# Design review: a nanobody against a DUF5082 domain-containing protein

The starting design is a 113-residue nanobody (VHH) that lies against a helical face of a DUF5082 domain-containing protein from Pseudobutyrivibrio. All structures and binding effects described here, however plausible, are computed and have not been measured.

Target: MGIGELRARIDSNNAEIEEIKKDITAMETAIKVVSRYAVEFQNQKKTAEEYDISYKDKWKEDLCVDAKDYQAKVVEGIDGAITSCGTAVSDINTCIENARKRIKELQDDNAWCEAEIKRIEEEERRAAEDRKNHPERYQCG

Starting design: DVQLVESGGGLVQPGGSLRLSCAASESISSFYLMAWYRQGPGEQRELVAVILLGGTAFYADSVKGRFTISRDNAKNMVYLLMSNLRPEDTAVYYCNRGFGTPWGQGTQVTVSS

Numbering runs sequentially along each chain and follows no antibody scheme. In CDR1, the binder's Y32 rests against target E28, I31 and N93, and its L33 against target V89. From CDR2, V50, L52 and F58 cover the target helix between I31 and V39, while F99 in CDR3 meets target G86.

The framework also takes part. Binder L47 lies on target A38, V39 and Q42, and binder E46 forms a salt bridge with target K46. Binder R45 and D61 hydrogen bond to target K45 and N43, respectively.

Each variant is compared with the baseline, the best design up to that point.

## F99Y

The first substitution adds a hydroxyl to F99 in CDR3, whose ring lies on target G86. Predicted affinity falls sharply, and the variant has no reliable pose. Glycine lets a ring come close to the helix backbone, which may leave no room for the hydroxyl.

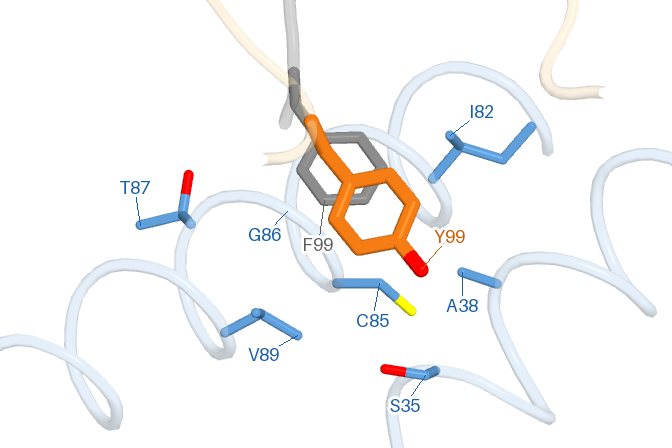
F99Y near target G86, T87 and V89, with the old side chain in gray, the new one in orange and target residues in blue. The close-ups each come from a single predicted structure, whose polar contacts are dashed; the discussion ignores those that don't recur across predictions.

## Y32R

Arginine replaces the CDR1 tyrosine that contacts target E28, I31 and N93. This is predicted to destabilize the complex severely, leaving its arrangement uncertain. Although target E28 offers an opposite charge, arginine may fit poorly so close to the nonpolar I31.

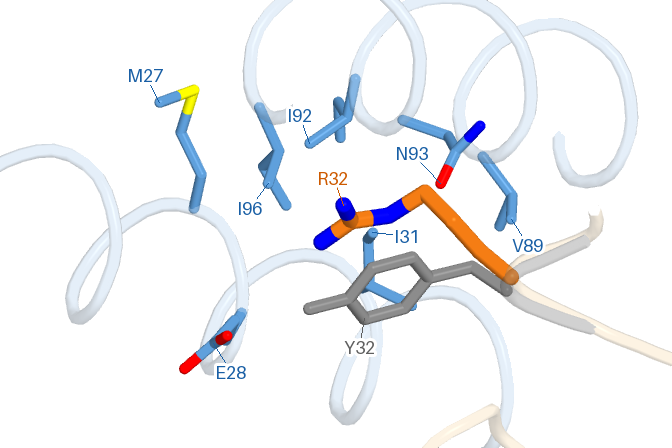
Y32R laid onto the earlier design's pose, near target E28, I31 and N93.

## G54D

G54 in CDR2 has no consistent contact with the target. With aspartate here, the variant comes out clearly ahead in the prediction. D54 forms a salt bridge with target K32, and binder Y32 gains a backbone hydrogen bond to target N93. The charge pair probably explains the gain, since it adds an attraction without removing any side chain. G54D joins the baseline.

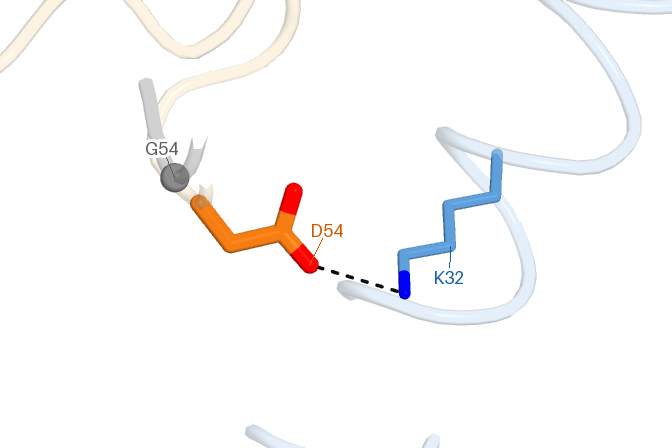
G54D beside target K32.

## F58W

F58 in CDR2 spreads across target K32, S35, R36 and V39. Enlarging it to tryptophan is predicted to diminish binding greatly, and no dependable pose emerges. The phenyl ring likely fits this stretch of helix too closely for a double ring to take its place.

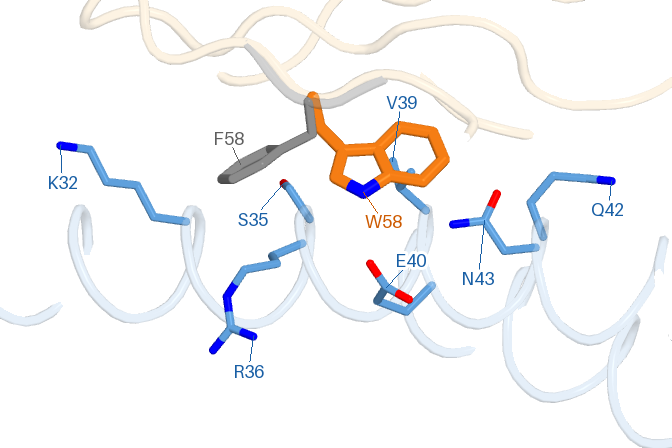
F58W laid onto the earlier design's pose, near target K32, S35, R36 and V39.

## L53I

L53, also in CDR2, makes no lasting target contact. Exchanging it for isoleucine is predicted to be neutral. I53 likewise stays clear, which would explain the indifference, though binder Y32 loses its backbone bond to target N93 and binder V50 its contact with target V39.

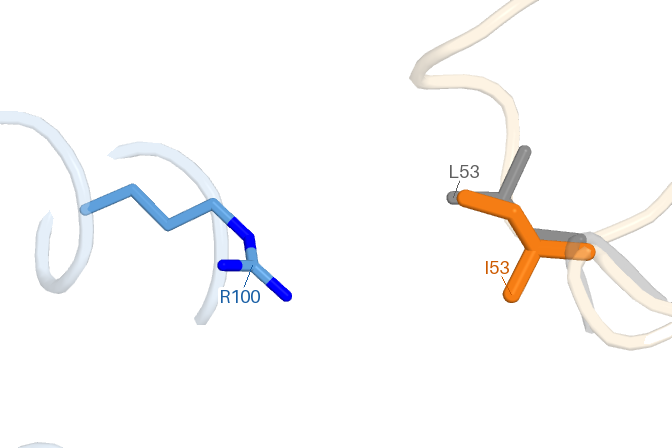
L53I with target R100.

## L52F

Phenylalanine replaces L52, the CDR2 residue lying against target I31 and K32. Predicted affinity holds roughly steady. The ring keeps both partners while CDR1 rearranges: Y32 trades its hydrogen bonds to target N93 and R100 for a backbone bond to E97, and L33 leaves target V89 and bonds to N93. Binder D61 also nears the like-charged target E40. The extra bulk seems to be accommodated without net benefit.

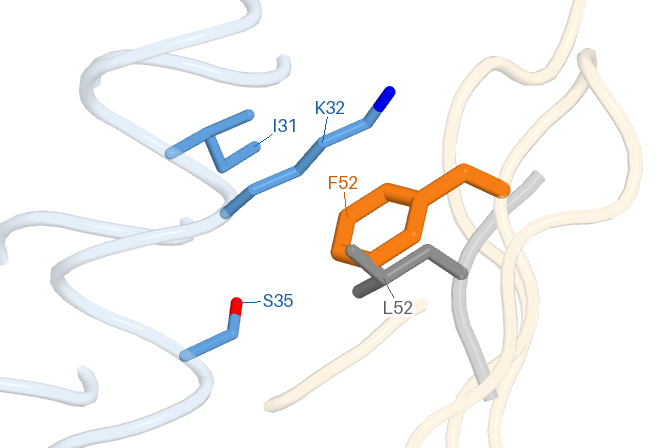
L52F against target I31, K32 and S35.

## V50M

V50 in CDR2 touches target V39. Methionine in its place is predicted to be strongly deleterious. M50 reaches target S35 as well as V39, but binder L47 loses its contact with target A38 and its backbone bond to Q42, and binder F58 loses target K32. The longer chain may wedge its neighbors away from the helix.

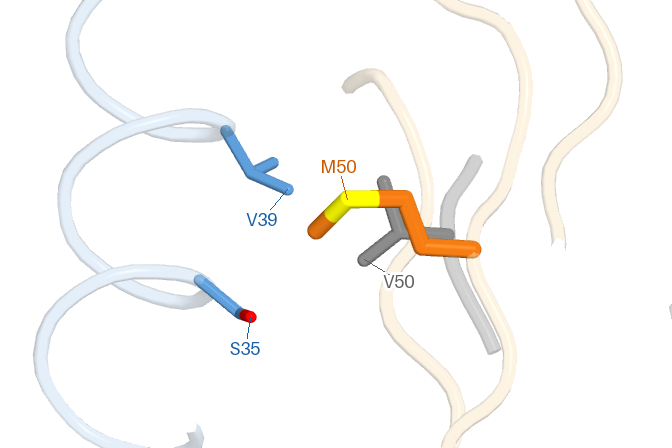
V50M next to target S35 and V39.

## S30P

S30 in CDR1 contacts target E97 and makes a backbone hydrogen bond to target N93. A proline here comes out level in the prediction. P30 only grazes E97, the N93 bond is gone, and binder Y32 no longer bonds to target R100. These peripheral contacts apparently contribute little.

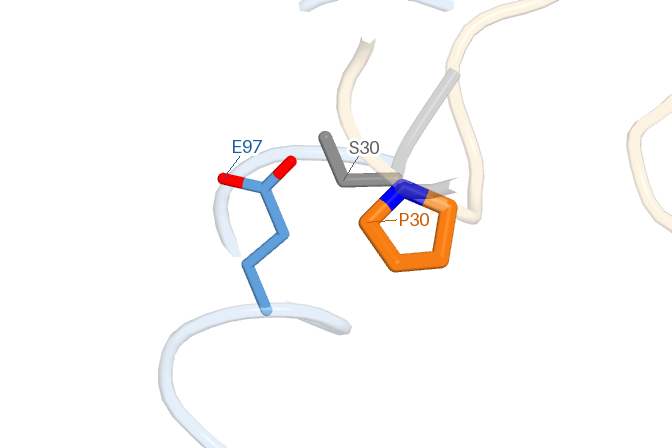
S30P beside target E97.

## Y32S

In the baseline, binder Y32 lies against target E28, I31, N93 and I96, with hydrogen bonds to E28, R100 and, through the backbone, N93. Shrinking it to serine leaves predicted binding about the same. S32 keeps I31 and the backbone bond and adds another hydrogen bond to N93, while binder V50 loses target V39. The ring thus appears dispensable, suggesting that arginine's earlier problem was its own charge or shape.

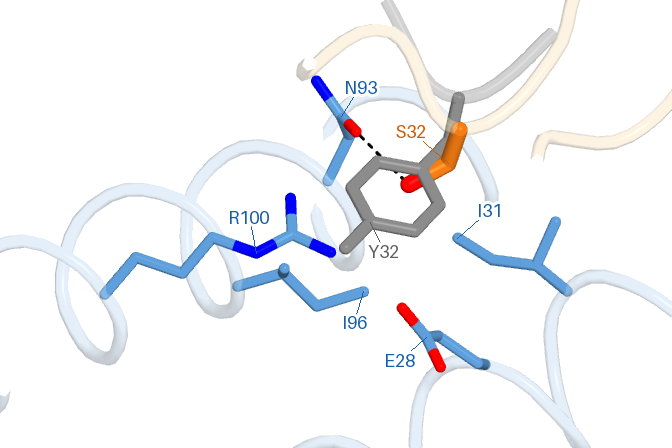
Y32S among target E28, I31, N93, I96 and R100.

## L52Y

Tyrosine now takes the place of L52 over target I31 and K32. The prediction puts this variant neither ahead nor behind. Y52 retains both contacts and hydrogen bonds to target S35. In CDR1, L33 gains target I31 and a backbone bond to N93, while Y32 exchanges its bonds to target E28, N93 and R100 for one to E97. Gains and losses plausibly cancel.

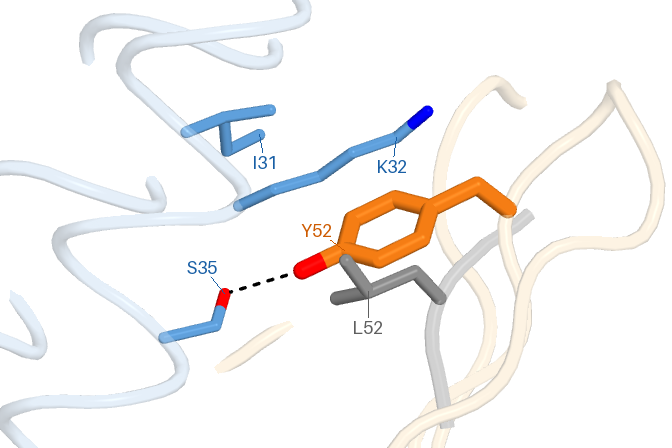
L52Y against target I31, K32 and S35.

## L52K

This variant puts lysine on the same target I31 and K32 patch that L52 covers. It is predicted to destabilize the complex heavily and cannot be placed with confidence. Repulsion from target K32 and the cost of burying a charge are both possible causes.

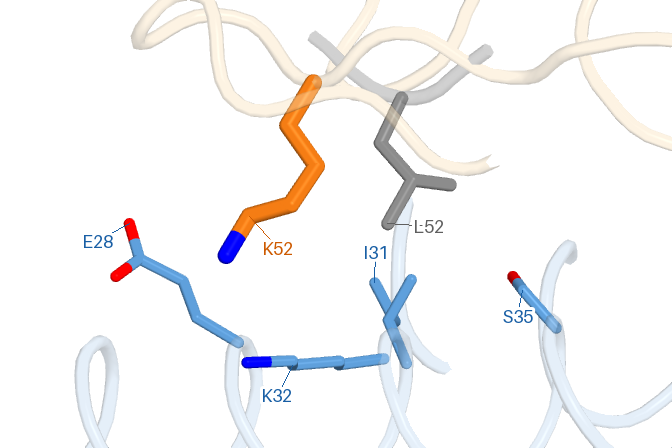
L52K near target E28, I31, K32 and S35.

## V50I

Isoleucine adds one carbon to V50, the partner of target V39. The predicted effect is neutral. I50 touches target S35 and V39, as methionine did, but binder L47 keeps its contacts. Binder Y32 loses target I96 and its bonds to E28 and R100. A compact, branched side chain seems to fit where a longer one does not.

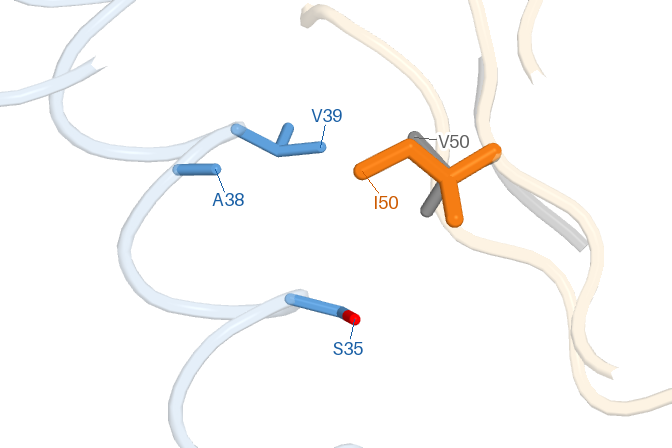
V50I next to target S35, A38 and V39.

## D54E

Glutamate lengthens binder D54, which pairs with target K32. Predicted affinity is essentially unchanged, even though E54 only brushes K32. A nearby negative charge may therefore be enough without a close salt bridge.

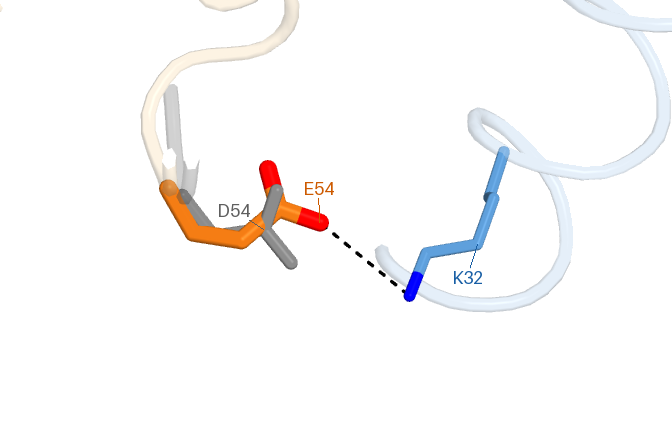
D54E beside target K32.

## L52A

Alanine removes most of the L52 side chain that meets target I31 and K32. This is predicted neither to boost nor to diminish binding appreciably. A52 retains only K32, binder L33 picks up target S35, and binder Y32 loses its bonds to target E28 and N93. Size appears to matter little at this position.

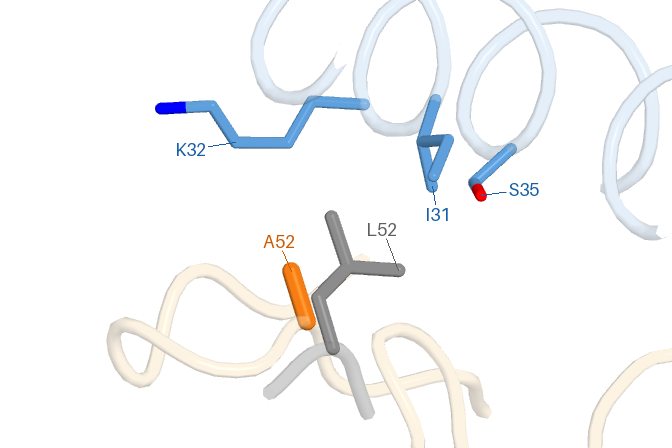
L52A near target I31, K32 and S35.

## V50Y

Here tyrosine replaces V50 opposite target V39. The variant comes out far behind in the prediction, with no trustworthy pose. Alongside the methionine and isoleucine results, this points to a tight limit on space.

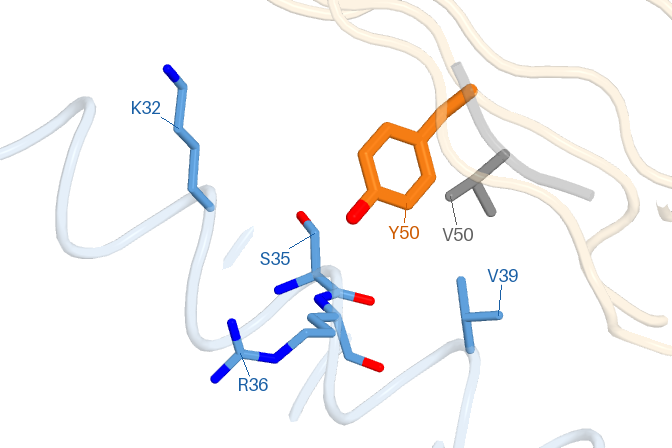
V50Y near target K32, S35, R36 and V39.

## L52D

Aspartate replaces L52 at its contact with target I31 and K32. Predicted affinity falls steeply, and the pose becomes unreliable. Both charges fare badly here, while uncharged residues from alanine to tyrosine are tolerated, so the likely cost is stripping water from a charged group next to I31. Target K32 seems better approached by an acid from position 54.

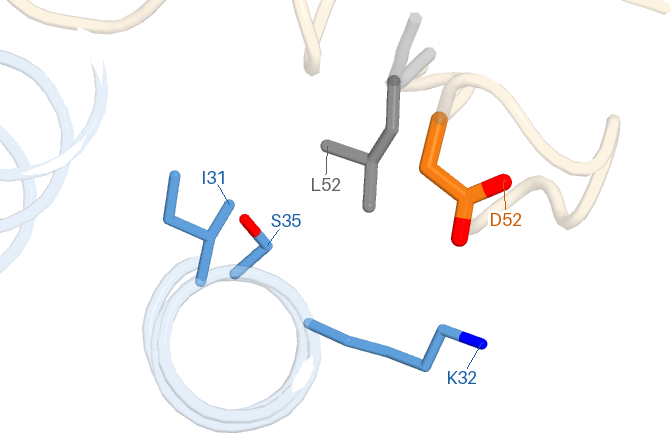
L52D near target I31, K32 and S35.

## F99T

In the baseline, the CDR3 ring of F99 contacts target A38 and G86. Replacing it with threonine is predicted to stabilize the complex by a clear margin. T99 only skims target T83, G86 and T87. Binder L52 gains target S35, while binder Y32 loses target I96 and its bonds to E28 and N93. These contacts do not readily explain the gain, but relief of crowding would fit the earlier tyrosine result. F99T is carried forward with G54D.

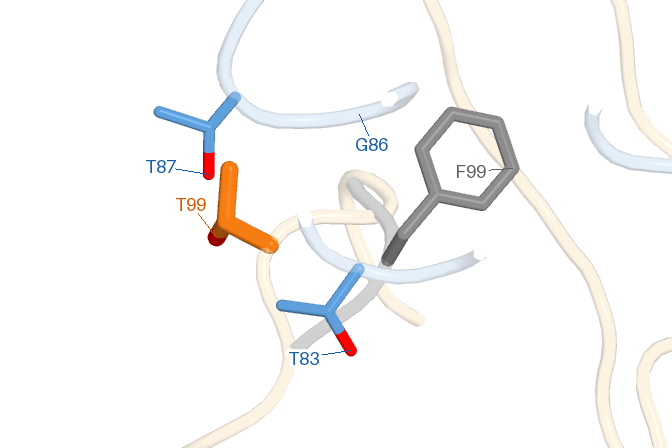
F99T near target T83, G86 and T87, with the old binder laid onto the new pose.

## L33F

L33 in CDR1 rests on target V89. Phenylalanine here is predicted to be neutral, so the baseline stands. F33 keeps V89 and adds target S35, and binder Y32 recovers target I96 and its bonds to E28 and N93. As with earlier variants, these shifting Y32 contacts seem to say little about the outcome.

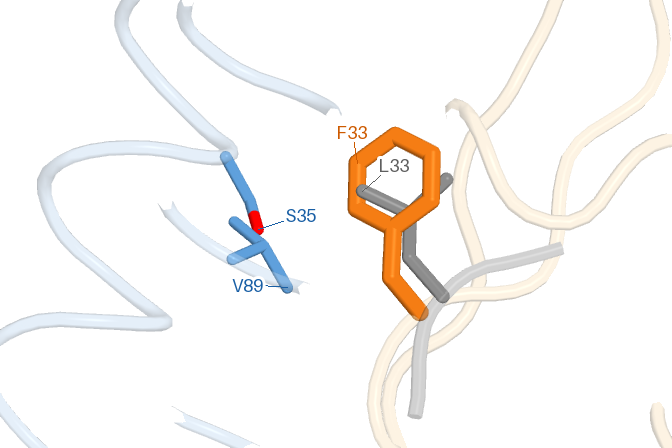
L33F near target S35 and V89.

## The resulting design

The best design is G54D+F99T, which comes out far ahead of the start in the prediction and has a confidently modelled interface. It keeps the original framework contacts and adds the D54 salt bridge. Binder R97 in CDR3 also hydrogen bonds to target S90.

Final design: DVQLVESGGGLVQPGGSLRLSCAASESISSFYLMAWYRQGPGEQRELVAVILLDGTAFYADSVKGRFTISRDNAKNMVYLLMSNLRPEDTAVYYCNRGTGTPWGQGTQVTVSS

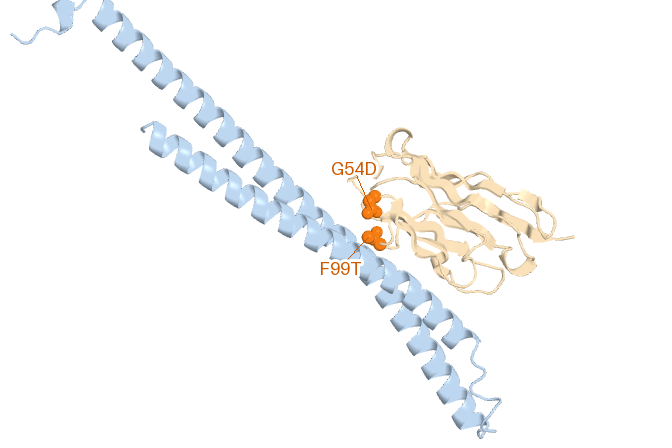
The final complex, with the target in pale blue, the binder in pale orange and the G54D and F99T side chains as orange spheres.

## What this target wants from a binder

The predictions favor close-fitting nonpolar side chains over target S35 to V39: valine or isoleucine at binder position 50 and phenylalanine at 58. Beside target K32, they favor an acid at 54 and an uncharged residue at 52. Opposite target G86, the small threonine at 99 is preferred to an aromatic ring.

CDR1 is more forgiving, accepting serine or proline at 30, tyrosine or serine at 32, and leucine or phenylalanine at 33. Framework residues R45, E46, L47 and D61 contact the target in both the starting and final designs, but their individual importance is untested.

The substitutions predicted to cost most, and so to avoid, are methionine or tyrosine at 50, tryptophan at 58, tyrosine at 99, arginine at 32 and either charge at 52.